Nanobody edits against Salicibibacter halophilus dUTPase

The nanobody covered a mostly helical surface of the dUTPase from Salicibibacter halophilus, where a glutamate-rich helix ran beside a nonpolar patch and an adjoining loop. All structures and binding effects here were computed, and none was measured.

Target sequence: MERLQRRGGDLMDLQKLLETQRELDESIIEKHNLQGMDRLPFLFQALIVELGEVQNDWRGFKFWSNDPNPREGLLEEYVDVTHFFLSIAIHQGWEKALFLYEEQVDGAIEEVEAKEDVSETFIELNNMITESYMKRESEEKIISYTLPEYFFRMAWGVFLAIGKEAFGFTLEQVEEAYFEKNQVNHERQANGY

Starting nanobody, numbered sequentially along the chain: QVQLVESGGGLVQPGGSLRLSCAASGFTIRKNRMSWVRQAPGEGFEWVSSIGLLGRTYDGDSAKGRFTTSRDDAKNTLYLQMSNLQPEDTGVYYCATHRNFLPGEGYGSWGQGTQVTVSS

Computed backbone of the complex, before any changes:
Amino acid sequence: MERLQRRGGDLMDLQKLLETQRELDESIIEKHNLQGMDRLPFLFQALIVELGEVQNDWRGFKFWSNDPNPREGLLEEYVDVTHFFLSIAIHQGWEKALFLYEEQVDGAIEEVEAKEDVSETFIELNNMITESYMKRESEEKIISYTLPEYFFRMAWGVFLAIGKEAFGFTLEQVEEAYFEKNQVNHERQANGY
Amino acid sequence: QVQLVESGGGLVQPGGSLRLSCAASGFTIRKNRMSWVRQAPGEGFEWVSSIGLLGRTYDGDSAKGRFTTSRDDAKNTLYLQMSNLQPEDTGVYYCATHRNFLPGEGYGSWGQGTQVTVSS
Repeated sequence: MERLQRRGGDLMDLQKLLETQRELDESIIEKHNLQGMDRLPFLFQALIVELGEVQNDWRGFKFWSNDPNPREGLLEEYVDVTHFFLSIAIHQGWEKALFLYEEQVDGAIEEVEAKEDVSETFIELNNMITESYMKRESEEKIISYTLPEYFFRMAWGVFLAIGKEAFGFTLEQVEEAYFEKNQVNHERQANGY
Repeated sequence: QVQLVESGGGLVQPGGSLRLSCAASGFTIRKNRMSWVRQAPGEGFEWVSSIGLLGRTYDGDSAKGRFTTSRDDAKNTLYLQMSNLQPEDTGVYYCATHRNFLPGEGYGSWGQGTQVTVSS
């Protein structure tokens, strides 16, 4: 079965996102002389931190708050998480893990719908991310993926499903916001930030 | 102790039908992800179909239009209704639990399988 670039019924040019992210990552590595540095723990830490910012802007777990509504910056935080998923995939050579079939995106959406509260889904997502890092030395295989790569694939699927089902984002919205932010990041690097 | 026991396989002529059963014990299938997987002689495993937590079904290429996955919560049993069987459908059919939500990937416990043979 051949994989399609735009699985899940929405439009997202994942190949273009990966190419764009690779250019930014290479620019940062060159500018800061990071060749040979093991960036993996820092990339995963950044992913975890940014996922926390998504949750803080979503606000749905804050039962003590008088304002349960998501903050206006939620899409920007979601895009920051997307950035680190792409960076990790490029760093690890896990780009293929990000390409899901339509049935798999639909399965992840059913998973989100089946939970009584989106907070449970975030807890499961955090676990998948953590397992991907902690199992990074494992050579165990699931189909054609190593175990850490497969946890990463599952985390990506749940993350996409949260965006669509819990937040109402289309993949096109995410793609557009990603490119807008990537352009700003490139301009900052070129101007000496 | 999780246990899965497949049954209902047998010899059929091309174009025939079979209904496979997978009796589960040690867990409740009602809110679990389950799959049918098959293996032709000398080949790898092929995903046939899955059923998710809310009862939605997901079909592999070989199952679309011909096979229907269902479950009976009262009997704790998964079913695969196969129709218009062809020699290419010959193999051992397994039911399996899913460890995750990605249809066709990430299996946990497996049954022993039931043989399906499609031949004139």

The first variant was L54I/N100R/E105R. In CDR2, L54 lay against target E110, E113 and A114. In CDR3, N100 touched target Y150 and M154, while E105 hydrogen-bonded to target Q104 and Y150 and paired with R153. The variant scored far below the starting design and had no reliable placement. Arginine facing target R153 may have caused repulsion, though the edits were not separated.

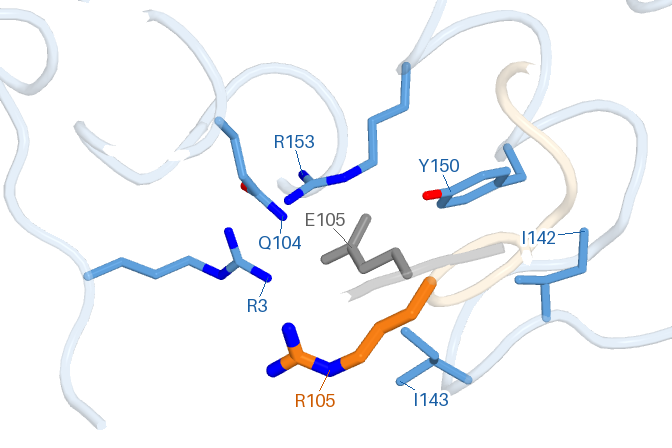
E105R overlaid on the earlier pose near target Q104, Y150 and R153, with the old side chain gray, the new one orange and target residues blue. Dashes in these pictures mark polar contacts in a single prediction; some don't hold up in repeat predictions, and the text doesn't count them.

L53V/G106N changed a CDR2 leucine that touched target A114 and a CDR3 glycine that grazed target I142 and Y150. The prediction hardly moved, and the starting design remained the running best. V53 kept its backbone hydrogen bond to target E110 but leaned on E111, and N106 rested against I142 and Y150.

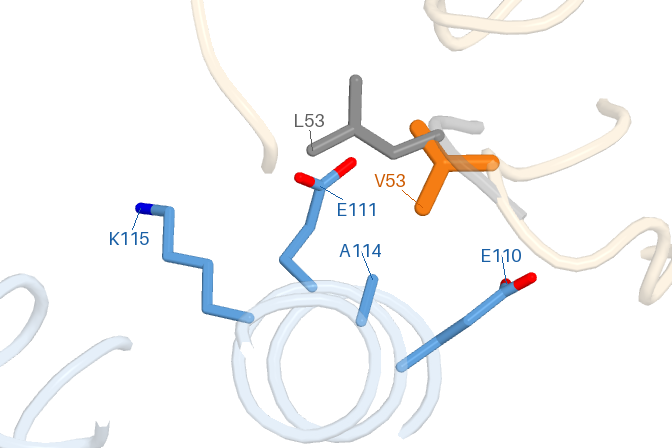
L53V beside target E110, E111 and A114.

R33K/F101T/P103N altered CDR1's salt bridge to target E111, the CDR3 ring nestled among target A108, E111, M128, M154 and V158, and a proline against target Q104 and G107. The modelled interaction became much weaker. K33 kept the salt bridge and N103 hydrogen-bonded to the helix, but T101 only brushed E111. Emptying the nonpolar patch was a likely cost.

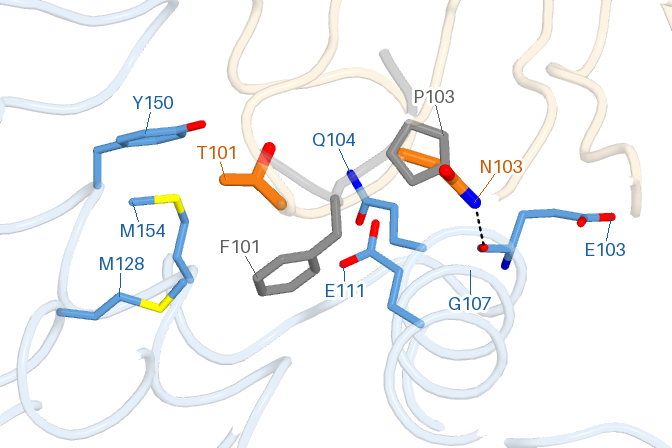
F101T and P103N with target E103, Q104, E111, M128 and M154.

Y58D replaced a CDR2 tyrosine that lay across target E103, D106, G107 and E110 and hydrogen-bonded to E110. It came out far behind in the prediction. Of those contacts, D58 retained only E103, and it sat close to target D106. Losing the ring and bringing like charges together probably both hurt.

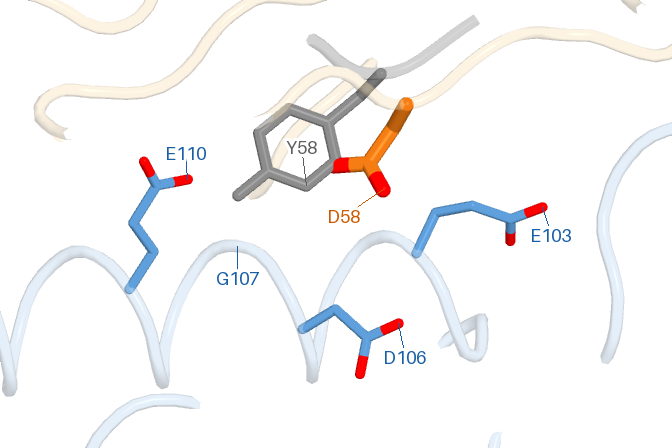
Y58D among target E103, D106, G107 and E110.

L53D/F101G/E105R changed the binder's leucine at target A114, its ring in the nonpolar patch and its partner for target R153. The variant was greatly inferior by the score, with no dependable pose. Each edit was a plausible liability, since D53 brought acid to an acidic helix, G101 had no side chain and R105 reversed a charge.

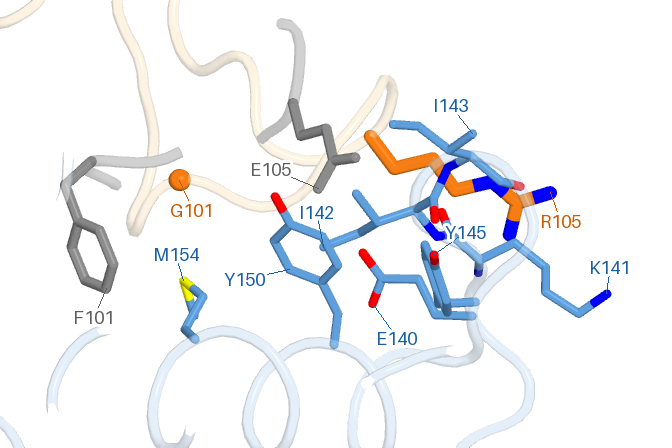
E105R and F101G superimposed on the earlier pose near target I143, Y150 and M154.

R33Y/R56Y exchanged the arginines that paired with target E111 and E113, respectively. It scored well below the running best, and its position on the target was uncertain. Neither tyrosine could form a salt bridge, but the result did not show which edit mattered.

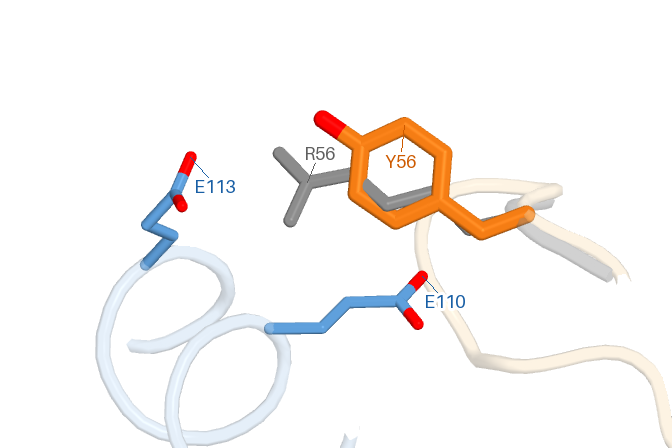
R56Y overlaid on the earlier pose beside target E110 and E113.

In L102F/G106A, the old CDR3 leucine touched target Q104, R153 and M154, and the glycine skimmed the target around Y150. The modelled interaction got stronger, and this variant became the running best. F102 kept the leucine's contacts and reached target L100 and G157, while A106 settled against Y150. Binder R33 also gained bonds to target G107 and E110. Fuller nonpolar contact probably helped, though neither edit was tried alone.

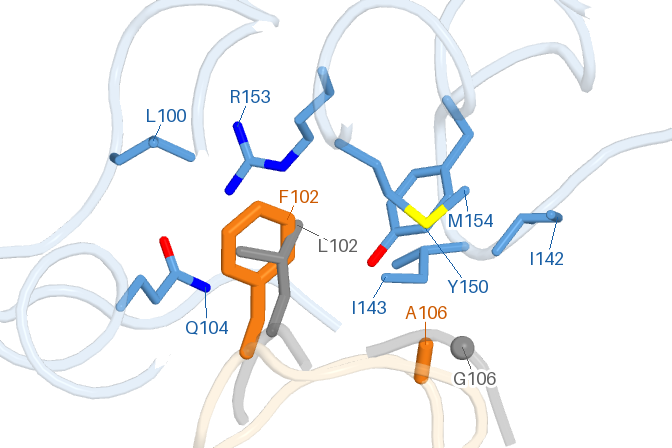
L102F and G106A with target L100, Q104, Y150, R153 and M154.

R56N/Y58H edited the CDR2 arginine paired with target E113 and the tyrosine spanning target E103 to E110. It fell behind in the prediction. N56 lost the salt bridge, and H58 still hydrogen-bonded to E110 but covered less of the helix. The backbone at binder positions 53, 55 and 56 also let go of E110, suggesting a loosened loop.

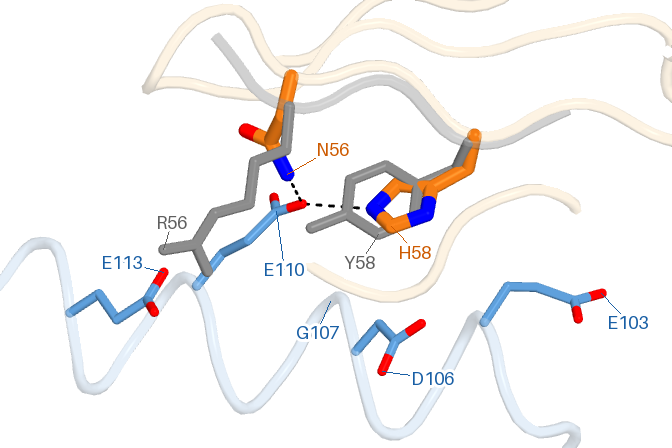
Y58H and R56N along target E103, D106, E110 and E113.

R56Q/F102H/E105V changed the binder's partners for target E113 and R153, along with the ring reaching target L100 and G157. This variant scored far below the running best and could not be placed with confidence. Removing two salt bridges while making the ring more polar may have been too much together.

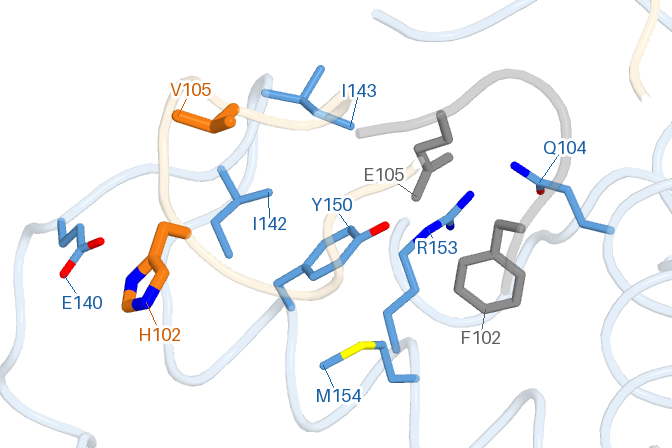
F102H and E105V laid onto the earlier pose near target Q104, Y150, R153 and M154.

Next came R33Y alone, at an arginine that now paired with target E110 and hydrogen-bonded to the G107 backbone. The variant was superior by the score and was carried forward. Y33 lay against target G107 and hydrogen-bonded to the backbone of G107 and E111. Its ring probably suited the flat spot left by the glycine. This pointed to R56Y as the problem in the earlier pair, although the background had since changed.

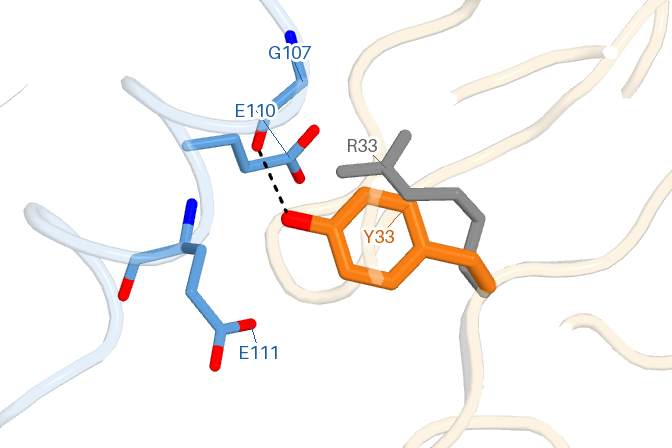
R33Y beside target G107, E110 and E111.

F101L put leucine in place of the ring among target A108, E111, M128, M154 and V158. The modelled interaction weakened sharply. L101 touched A108 and E111 but missed both methionines and the valine. Nonpolar character alone was apparently insufficient without the reach of phenylalanine.

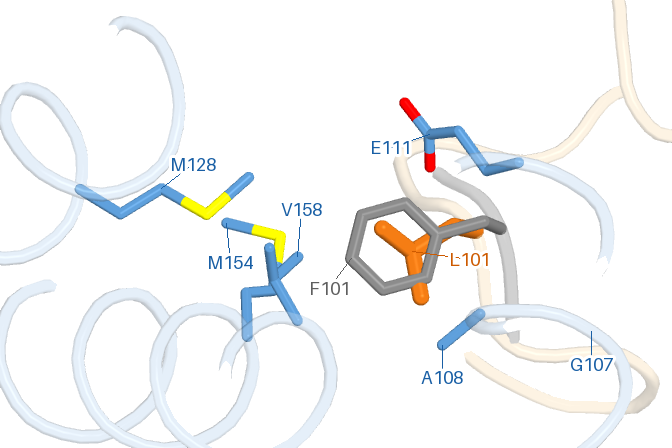
F101L facing target A108, E111, M128, M154 and V158.

N32S/H98Q/R99L changed one CDR1 and two CDR3 residues, none in lasting contact with the target. It came out ahead in the prediction and became the running best. L99 now touched target I142, while S32 and Q98 still made no persistent contact. Binder Y33 traded its earlier contacts for a hydrogen bond to the target E111 side chain. The new nonpolar contact may have helped, but so might changes in loop shape.

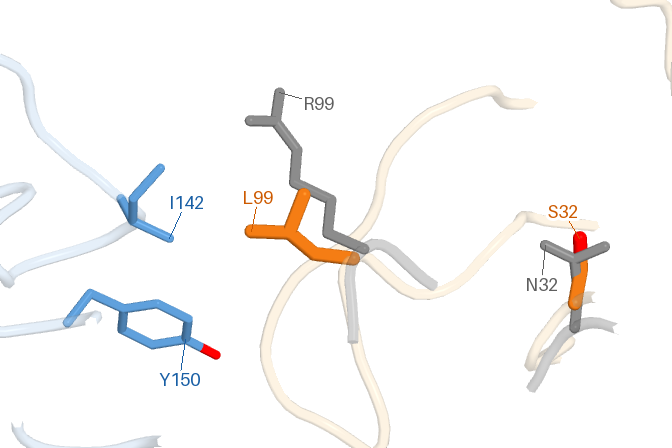
R99L and N32S, with target I142 and Y150.

G52Y/L54K/R56Y reworked CDR2, where G52 grazed target E110, L54 lay on E110, E113 and A114, and R56 paired with E113. The result was far inferior by the score. Y52 met target G107 and E110, but K54 and Y56 made only glancing contact, and the loop's backbone hydrogen bonds to E110 disappeared. The added bulk may have pushed the loop away.

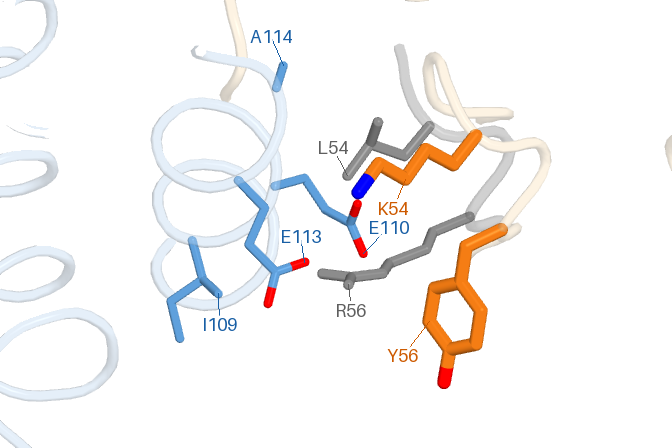
L54K and R56Y near target E110, E113 and A114.

G55E added a side chain to a CDR2 residue whose backbone hydrogen-bonded to target E110. The variant scored level with the running best and was not kept. E55 preserved that bond and added no contact, so its charge presumably pointed away from the acidic helix.

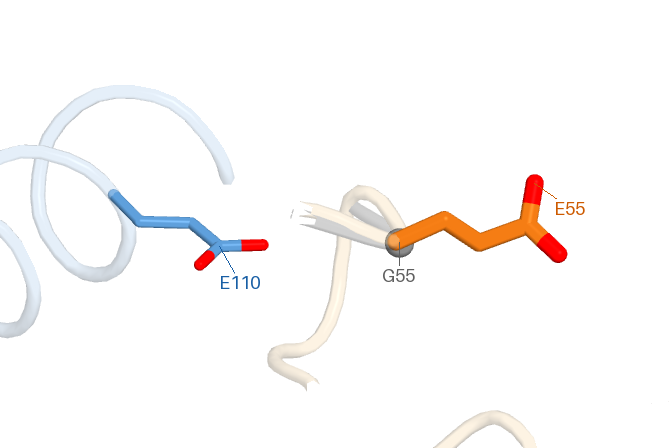
G55E beside target E110.

E105K reversed the charge of the CDR3 residue that bonded to target Q104, Y150 and R153 and touched I143. It landed far behind in the prediction. K105 touched target Y101 and I143 but lost the hydrogen bonds and the salt bridge. Together with the variants carrying arginine or valine here, this suggested that the site needed an acidic group.

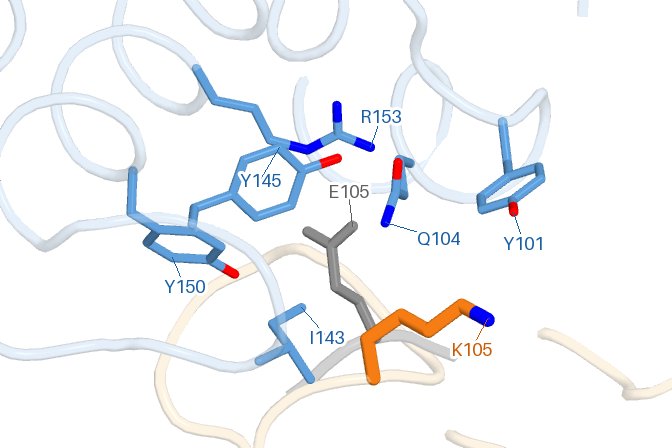
E105K among target Y101, Q104, I143, Y150 and R153.

L53I/R56K made conservative swaps at the binder's contacts with target A114 and E113. The modelled interaction was essentially unchanged, and the running best stood. I53 reproduced the leucine's contacts, and K56 kept the salt bridge while losing the backbone hydrogen bond to target E110.

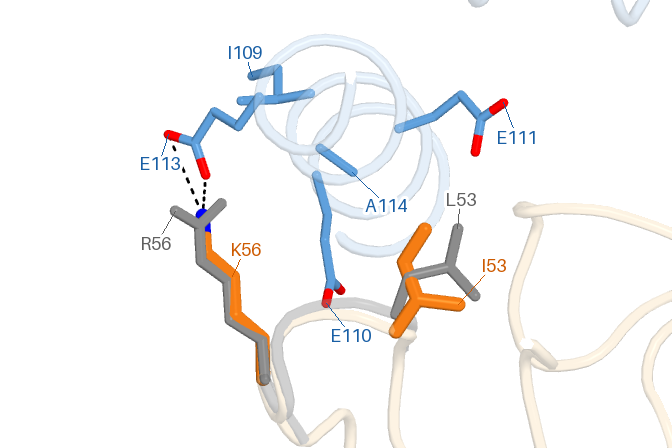
L53I and R56K along target E110, E113 and A114.

R56K alone changed the arginine that lay on target E110 and paired with E113. It too drew level in the prediction and was not adopted. K56 again held the salt bridge without the backbone bond, suggesting that positive charge mattered more here than arginine's particular shape.

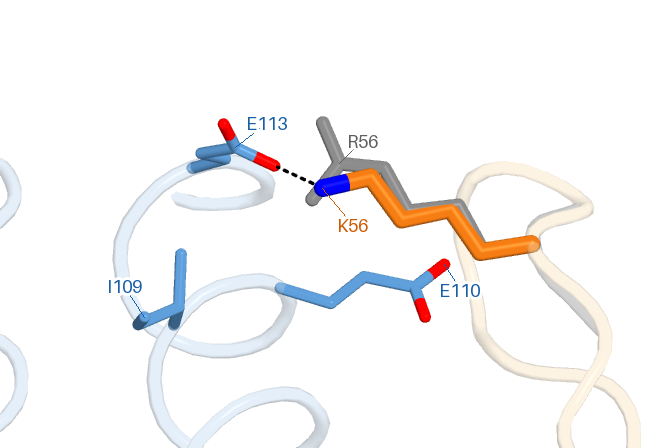
R56K beside target I109, E110 and E113.

The best design overall carried N32S/R33Y/H98Q/R99L/L102F/G106A. It scored far above the starting design, with a confidently predicted interface.

Final nanobody: QVQLVESGGGLVQPGGSLRLSCAASGFTIRKSYMSWVRQAPGEGFEWVSSIGLLGRTYDGDSAKGRFTTSRDDAKNTLYLQMSNLQPEDTGVYYCATQLNFFPGEAYGSWGQGTQVTVSS

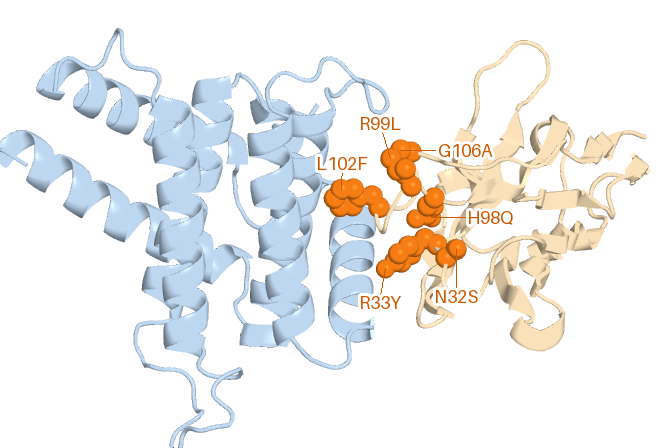
The final complex, with the target pale blue, the binder pale orange and the side chains that differ from the start as orange spheres.

On the acidic helix, the predictions favored a CDR2 backbone hydrogen-bonded to target E110, with binder Y58 lying along the helix, arginine or lysine at 56 facing target E113, and tyrosine at 33 near target E111. In CDR3 they favored F101 reaching target M128, M154 and V158, and E105 meeting target Q104, Y150 and R153. Binder F102, A106 and L99 added nonpolar contact, though each arrived with other edits. Binder position 53 tolerated valine or isoleucine, and 55 tolerated glutamate. The predictions argued against a smaller side chain at 101, an acid at 58, a positive charge at 105, and combinations that removed the charge at 56 or pulled CDR2 off target E110.